# Shaping a nanobody against a Methylobacterium carrier domain

A phenylalanine on one of the target's helices was the most distinctive residue of this site, with several hydrophobic nanobody side chains gathered around its ring. The target was a carrier domain-containing protein from Methylobacterium, and the sequence used may be just one domain of it. All structures and binding outcomes below were computed, and none was measured.

Target sequence: MASAQEIRSILARHGTLARTIDRISDDDCLFDNGLDSFGAVQVMMDLEDHFEIQFPEHLLSREVFSTVRNIQRFVSAQVLRAAA

Starting nanobody (VHH): DVQLVESGGGLVQPGGSLRLSCAASGFTLSSYVLGWFRQAPGKEREFIGAIRWRTGKAYYAVSEKGRFTISRDNSKNTLYLQMNSLRPEDTAVYYCAALKNPPNYSSWGNIKYWGQGTLVTVSS

Structure prediction before any mutation:
Amino acid sequence: MASAQEIRSILARHGTLARTIDRISDDDCLFDNGLDSFGAVQVMMDLEDHFEIQFPEHLLSREVFSTVRNIQRFVSAQVLRAAA
Amino acid sequence: DVQLVESGGGLVQPGGSLRLSCAASGFTLSSYVLGWFRQAPGKEREFIGAIRWRTGKAYYAVSEKGRFTISRDNSKNTLYLQMNSLRPEDTAVYYCAALKNPPNYSSWGNIKYWGQGTLVTVSS
Repeated sequence: MASAQEIRSILARHGTLARTIDRISDDDCLFDNGLDSFGAVQVMMDLEDHFEIQFPEHLLSREVFSTVRNIQRFVSAQVLRAAA
Repeated sequence: DVQLVESGGGLVQPGGSLRLSCAASGFTLSSYVLGWFRQAPGKEREFIGAIRWRTGKAYYAVSEKGRFTISRDNSKNTLYLQMNSLRPEDTAVYYCAALKNPPNYSSWGNIKYWGQGTLVTVSS
């Protein structure tokens, strides 16, 4: 299962969040705290590689990437699907 | 060395369509992510979307409204951007860019390879 700390360490590698991630709660909006569209795609690709999962093509979901908690929930669900 | 060359820009009427190409040379693209960016006059550079070359999986910016499609032709080492329902605010210089694998992506400032850009003007 993906932990919030694992998610945060991946987010911290993306420069727009590196300075702020320690001040961002699990429920704070990442897009209001320095995540932009390019950063979100970079995070998505990094999560896919780290957890060996795939996100749906075509659309980066703003709801999924809006908070650490939402990313954690979605990634954990995808990891369980891949393990089956 | 490695080069990216965009083409296909020009003047197009609102509501029109245009396909941009980005020819890659000097690369083995299989471990790269290629992407499209644009910069309108007086604005910051804006990400449009990217494609993992090996799989052909495309990723689009959150702001993208479904009017643009990214694809690639592996046999021609060419990245494409199909733009439909063009509007005056799509007027910009369009750039392709490449990041090499493993993609431990950081901000756009770490992208090593950029094209020179192709101008798209949307005006009646």

Numbering is sequential along each chain and does not follow an antibody scheme. That phenylalanine, target F38, met nanobody F37 and F47 from the framework and W108 and I111 from CDR3. Further along, the target helix presented hydrophobic V41, M44 and M45, then acidic E48 and D49. Each step mutated the incumbent, meaning the best nanobody so far, and was compared with it.

## Step 1: R52→F + L99→I

The calculation strongly disfavored R52→F + L99→I. In CDR2, R52 had formed salt bridges with target E48 and D49, lain against M45 and hydrogen-bonded to that methionine's backbone. L99, in CDR3, had only grazed target F38.

The variant could not be placed reliably, so its contacts were unknown. Phenylalanine has neither a charge nor a side-chain hydrogen-bond donor, which made position 52 the likelier culprit, but the pair did not separate the effects.

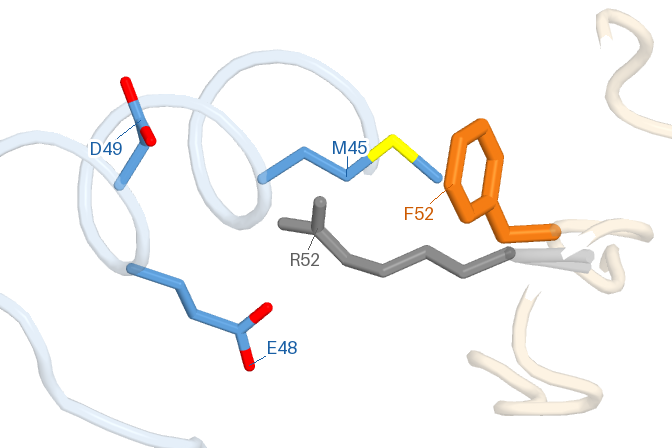
R52→F beside target M45, E48 and D49, with the old side chain in gray, the new one in orange and target residues in blue. These views use one predicted model apiece and draw its polar contacts as dashes; the text follows the consensus of the predictions, so the two can differ.

## Step 2: Y59→W + Y105→L

Y59→W + Y105→L was predicted to be damaging. Y59, in CDR2, had rested on target V41, M44, M45 and E48 while hydrogen-bonding to E48. Y105, in CDR3, had leaned on target H14 and Q42.

No trustworthy binding geometry emerged. Tryptophan is bulkier than tyrosine and lacks its hydroxyl, while leucine gives up the flat ring, so either mutation could have contributed.

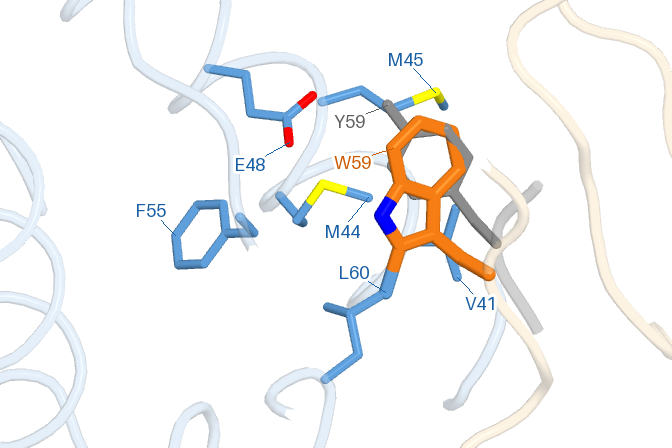
Y59→W among target V41, M44, M45, E48, F55 and L60.

## Step 3: V33→F + R52→Y

Together, V33→F + R52→Y were expected to hurt badly. V33, in CDR1, had shared target M45 with the nanobody's R52. The model gave no dependable arrangement for the variant. Two aromatic rings may have crowded the methionine, and tyrosine could not supply arginine's charge opposite target E48 and D49.

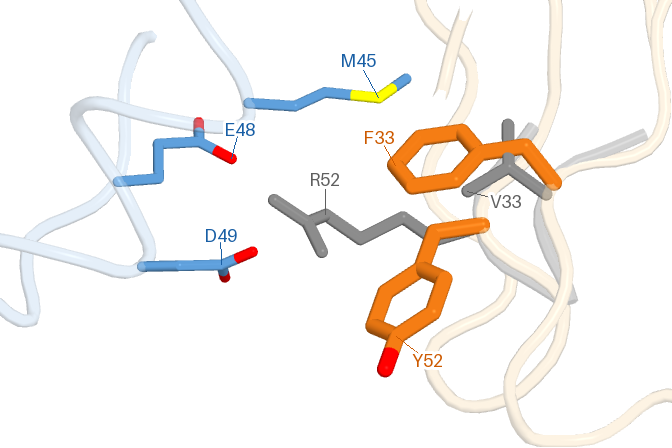
V33→F + R52→Y near target M45, E48 and D49, with the variant laid onto the incumbent's pose.

## Step 4: Y59→I + Y105→D

Y59→I + Y105→D was predicted to be severely damaging. The binding mode became uncertain, leaving only chemical inference. Isoleucine is hydrophobic but cannot reproduce Y59's reach or its hydrogen bond to target E48. Aspartate at 105 replaced the ring beside target H14 and Q42 with a negative charge, perhaps unwelcome near target D46. Neither mutation could be blamed individually.

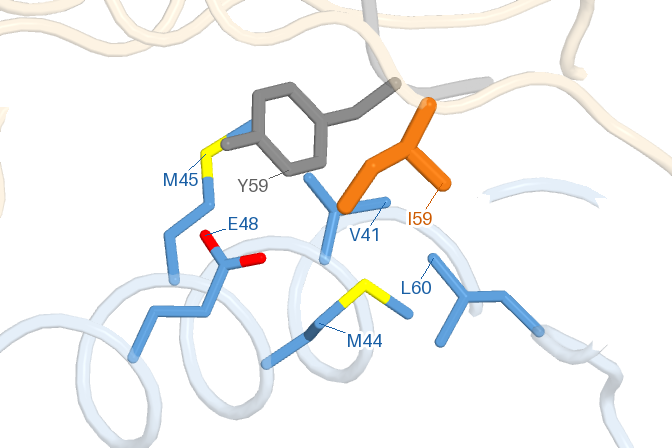
Y59→I with target V41, M44, M45, E48 and L60.

## Step 5: R52→Y

On its own, R52→Y was disfavored by the calculation. Although the variant had no reliable placement, losing the salt bridges to target E48 and D49 was a plausible cause, since a neutral hydroxyl is a poor substitute for arginine beside carboxylates. The penalty was smaller than in step 3, suggesting that V33→F had added to the damage there.

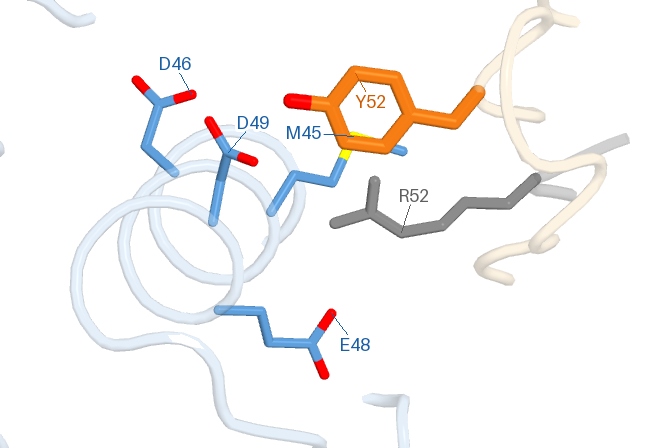
R52→Y alongside target M45, D46, E48 and D49.

## Step 6: Y59→N

The calculation heavily disfavored Y59→N. Asparagine can form hydrogen bonds, but it was probably too short and polar to cover target V41, M44 and M45 while reaching E48, as tyrosine had. The modelled complex was too uncertain to confirm this.

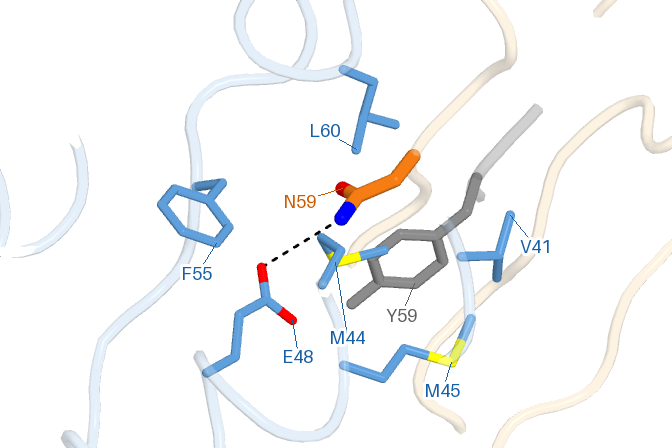
Y59→N facing target V41, M44, M45, E48, F55 and L60.

## Step 7: Y105→F

Y105→F was predicted to be tolerated, with no real gain, so the starting design remained the incumbent. Phenylalanine preserved the packing against target H14 and Q42 and also reached M45 and D46. The tyrosine hydroxyl therefore looked dispensable here, and the wider contact brought no evident reward.

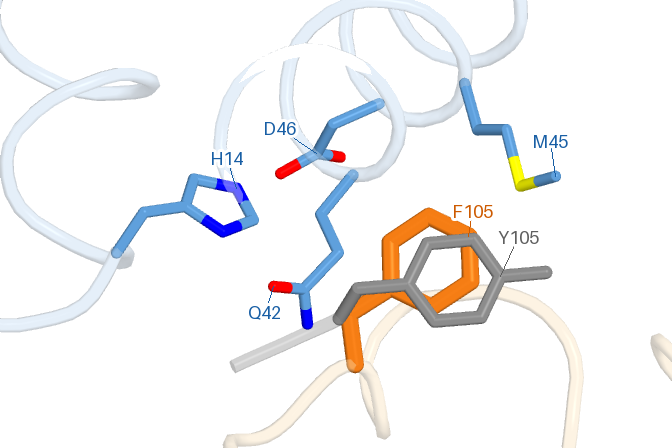
Y105→F next to target H14, Q42, M45 and D46.

## Step 8: K57→R

K57→R was predicted to be advantageous, and this variant became the incumbent. In CDR2, K57 had made a salt bridge with target E48 and a hydrogen bond to the backbone of target F55. Arginine kept both, while nanobody Y59 gained contact with target L60.

The interactions at 57 were unchanged in kind, so they did not fully explain the gain. Arginine's broad, flat guanidinium group may have spanned the acid and the backbone more comfortably than lysine's amine.

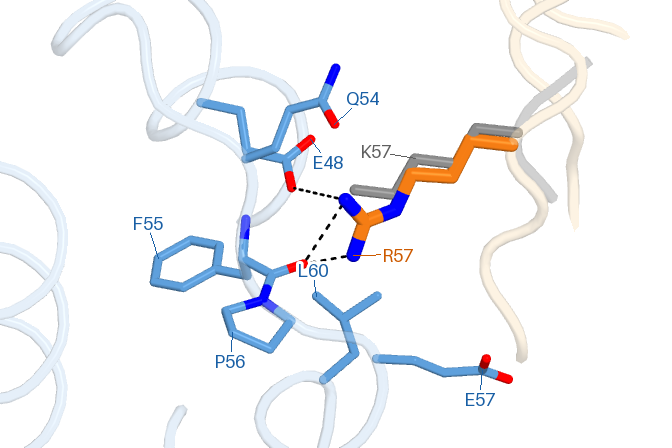
K57→R with target E48, Q54, F55, P56, E57 and L60.

## Step 9: V33→F + Y105→S

Made with R57 in place, V33→F + Y105→S was expected to hurt. F33 lay against target M45, as valine had. In this incumbent, Y105 had been modelled with a backbone-to-backbone hydrogen bond to target G15, which serine retained while also touching target R13.

Elsewhere, framework V62 lost contact with target F31. A bulkier residue at 33 might have shifted the nanobody, consistent with step 3, but that mutation was not tested alone.

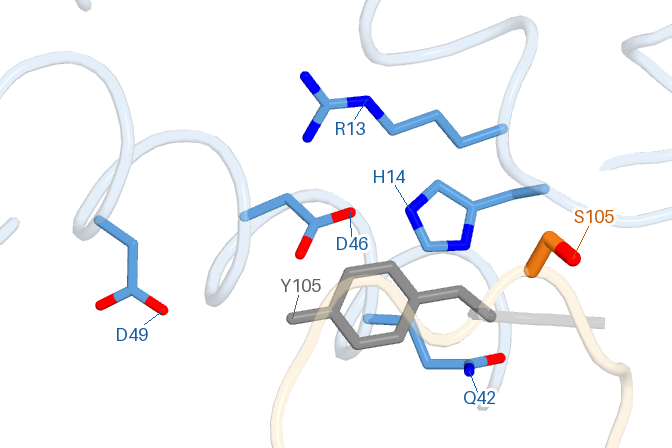
Y105→S near target R13, H14, Q42, D46 and D49.

## Step 10: R52→I

R52→I was predicted to be highly damaging. Isoleucine still touched target M45, but the hydrogen bond to its backbone and the salt bridges with E48 and D49 were gone. Nanobody V62 also parted from target F31.

Hydrophobic contact alone was apparently insufficient at 52. Together with the aromatic replacements, this pointed to a need for arginine's charge and hydrogen-bond donors at the acidic end of the helix.

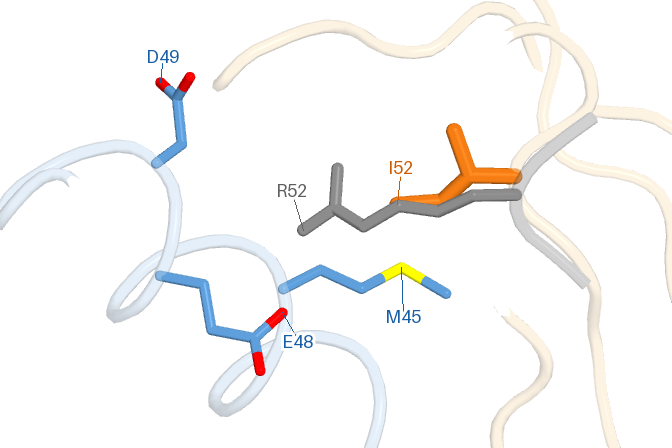
R52→I opposite target M45, E48 and D49.

## Step 11: Y105→R

The calculation was essentially indifferent to Y105→R, and the mutation was not kept. The backbone hydrogen bond to target G15 gave way to packing against target R13, which brought like charges close together. Packing may have offset the repulsion, or water may have screened it.

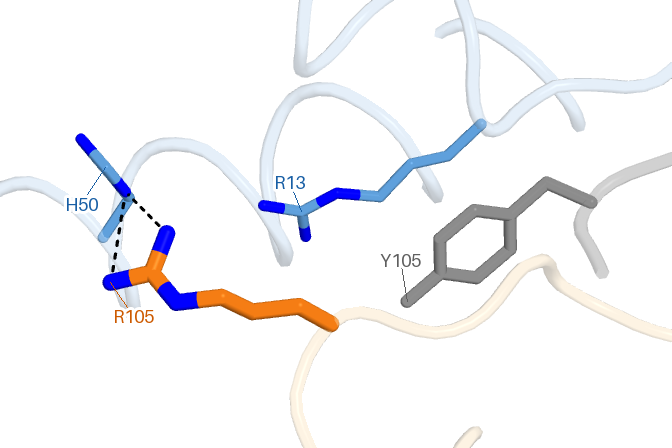
Y105→R with target R13 and H50, with the incumbent laid onto the variant's pose.

## Step 12: P103→G

P103→G was expected neither to help nor to hurt, leaving the incumbent in place. This CDR3 proline had made no persistent contact with the target. Glycine just brushed target D46, and nanobody Y105 settled against target R13. Glycine usually loosens a loop, but any added freedom had little net effect here.

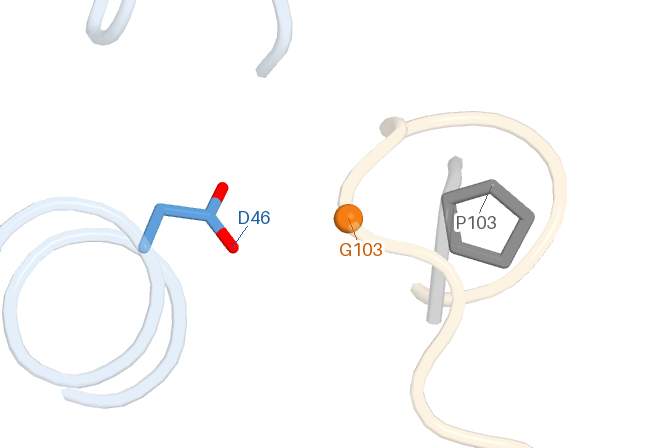
P103→G beside target D46.

## Step 13: L99→W + P103→G

L99→W + P103→G was favored by the calculation, and both mutations joined R57 in the new incumbent. L99 had by then been resting on target F38. Tryptophan maintained that contact and extended to target Q42, both packing against it and forming a hydrogen bond. G103, like the proline, had no lasting target contact.

Because P103→G alone had been neutral, tryptophan probably supplied the gain, although cooperation between the two remained possible. Its indole offers a broad face and an NH donor, a good match for a phenylalanine with a glutamine one helical turn away.

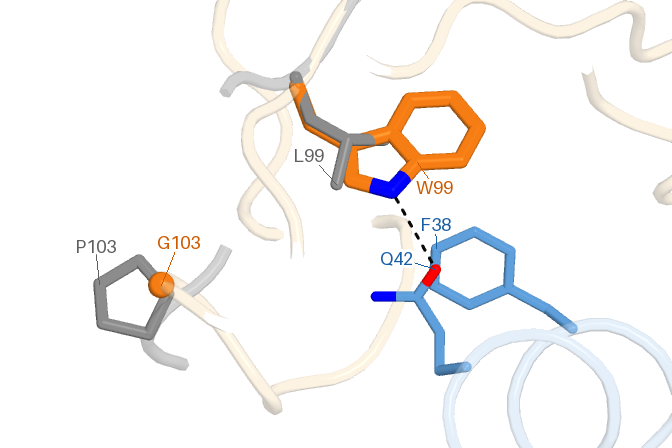
L99→W + P103→G with target F38 and Q42.

## Step 14: Y105→M

Y105→M was predicted to be tolerated but no better, and was not carried forward. Y105 had only skimmed target R13 and H14 in this incumbent, whereas methionine reached target F38. Nanobody Y59 picked up target M44, and nanobody P102 met target M45. These extra contacts did not translate into better predicted binding.

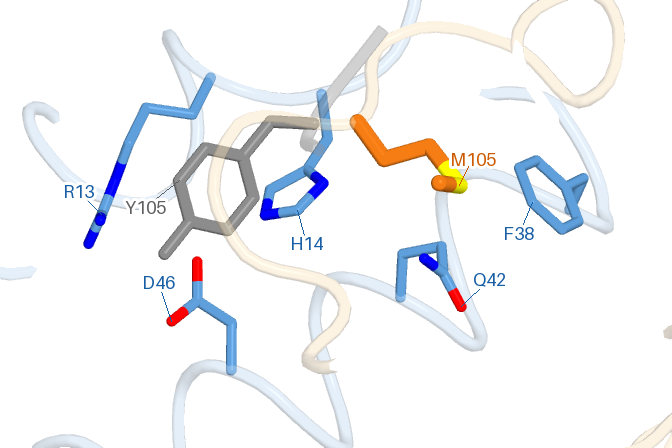
Y105→M among target R13, H14, F38, Q42 and D46.

## Step 15: Y59→W

As a single mutation, Y59→W was disfavored by the calculation. Tryptophan covered target V41, M45, E48 and L60, as tyrosine had, and added M44. However, the hydrogen bond to E48 disappeared, as did the contact between nanobody V62 and target F31.

Extra hydrophobic surface apparently could not repay the lost hydroxyl or the change in shape. Read alongside asparagine in step 6, this suggested that the position needed both a ring and a well-placed donor.

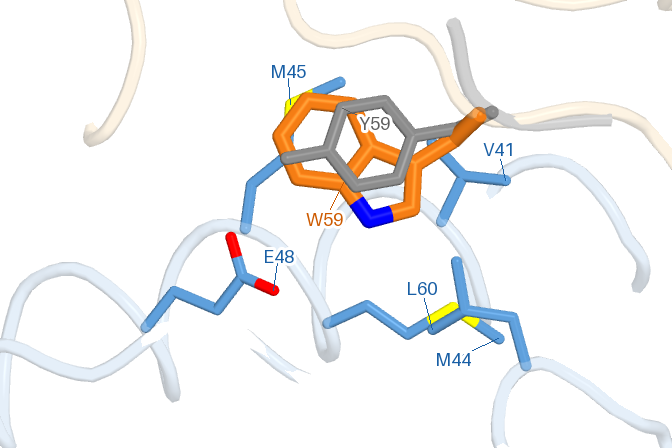
Y59→W against target V41, M44, M45, E48 and L60.

## Step 16: W99→V

W99→V was expected to hurt, so tryptophan stayed. Valine still contacted target F38 but lost both the packing and the hydrogen bond with Q42, and a new contact between nanobody Y59 and target M44 did not compensate. With G103 present in both designs, the comparison supported the idea that reaching Q42 set tryptophan apart from leucine and valine.

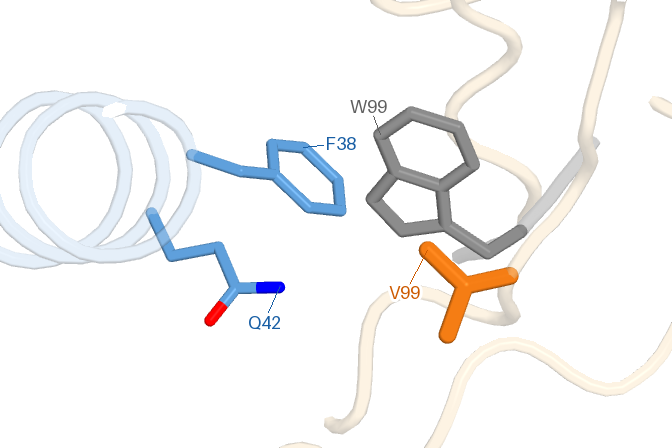
W99→V beside target F38 and Q42.

## Step 17: Y105→R

With W99 and G103 present, Y105→R was again predicted to be neutral, and the incumbent stood. Tyrosine's glancing contacts with target R13 and H14 became a light touch on R13 alone. Nanobody Y59 gained target M44, and nanobody N101 hydrogen-bonded to target D46, without net benefit. The way position 105 changed partners between models suggested a loosely held, peripheral side chain.

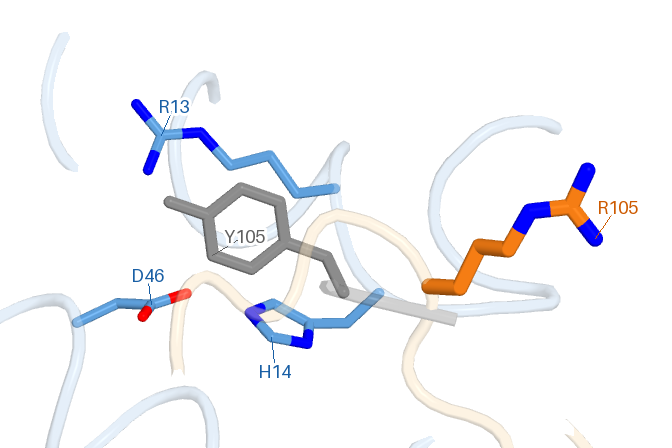
Y105→R near target R13, H14 and D46.

## The overall best and what this target wanted

The best design came from step 13 and carried K57→R + L99→W + P103→G. The calculation favored it over the start by a wide margin, with moderate confidence in the predicted interface.

Final nanobody: DVQLVESGGGLVQPGGSLRLSCAASGFTLSSYVLGWFRQAPGKEREFIGAIRWRTGRAYYAVSEKGRFTISRDNSKNTLYLQMNSLRPEDTAVYYCAAWKNPGNYSSWGNIKYWGQGTLVTVSS

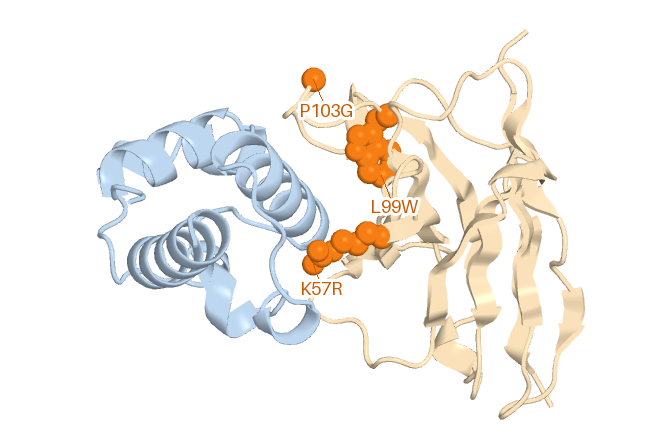
The whole final complex, with the target in pale blue, the nanobody in pale orange and the side chains that differ from the start as orange spheres.

Around target F38, the predictions favored a hydrophobic enclosure. Nanobody F37, F47, W108 and I111 contributed to it, although none was varied. At nanobody position 99, tryptophan was preferred over smaller aliphatic residues, probably because it also engaged target Q42.

Toward the acidic end of the helix, the predictions favored arginine at nanobody position 52, pairing with target E48 and D49, and arginine over lysine at 57, linking target E48 to the F55 backbone. At 59 they favored tyrosine, which covered the hydrophobic patch while hydrogen-bonding to E48. Nanobody V33 stayed against target M45, and nanobody V62 against target F31 and R62.

The calculations argued against uncharged replacements at nanobody position 52, against exchanging Y59 and, more tentatively, against phenylalanine at 33. Position 103 tolerated glycine, and 105 accepted phenylalanine, methionine or arginine without improvement. Overall, the predictions favored side chains that combined packing with a well-placed polar interaction, and extra contact alone earned little.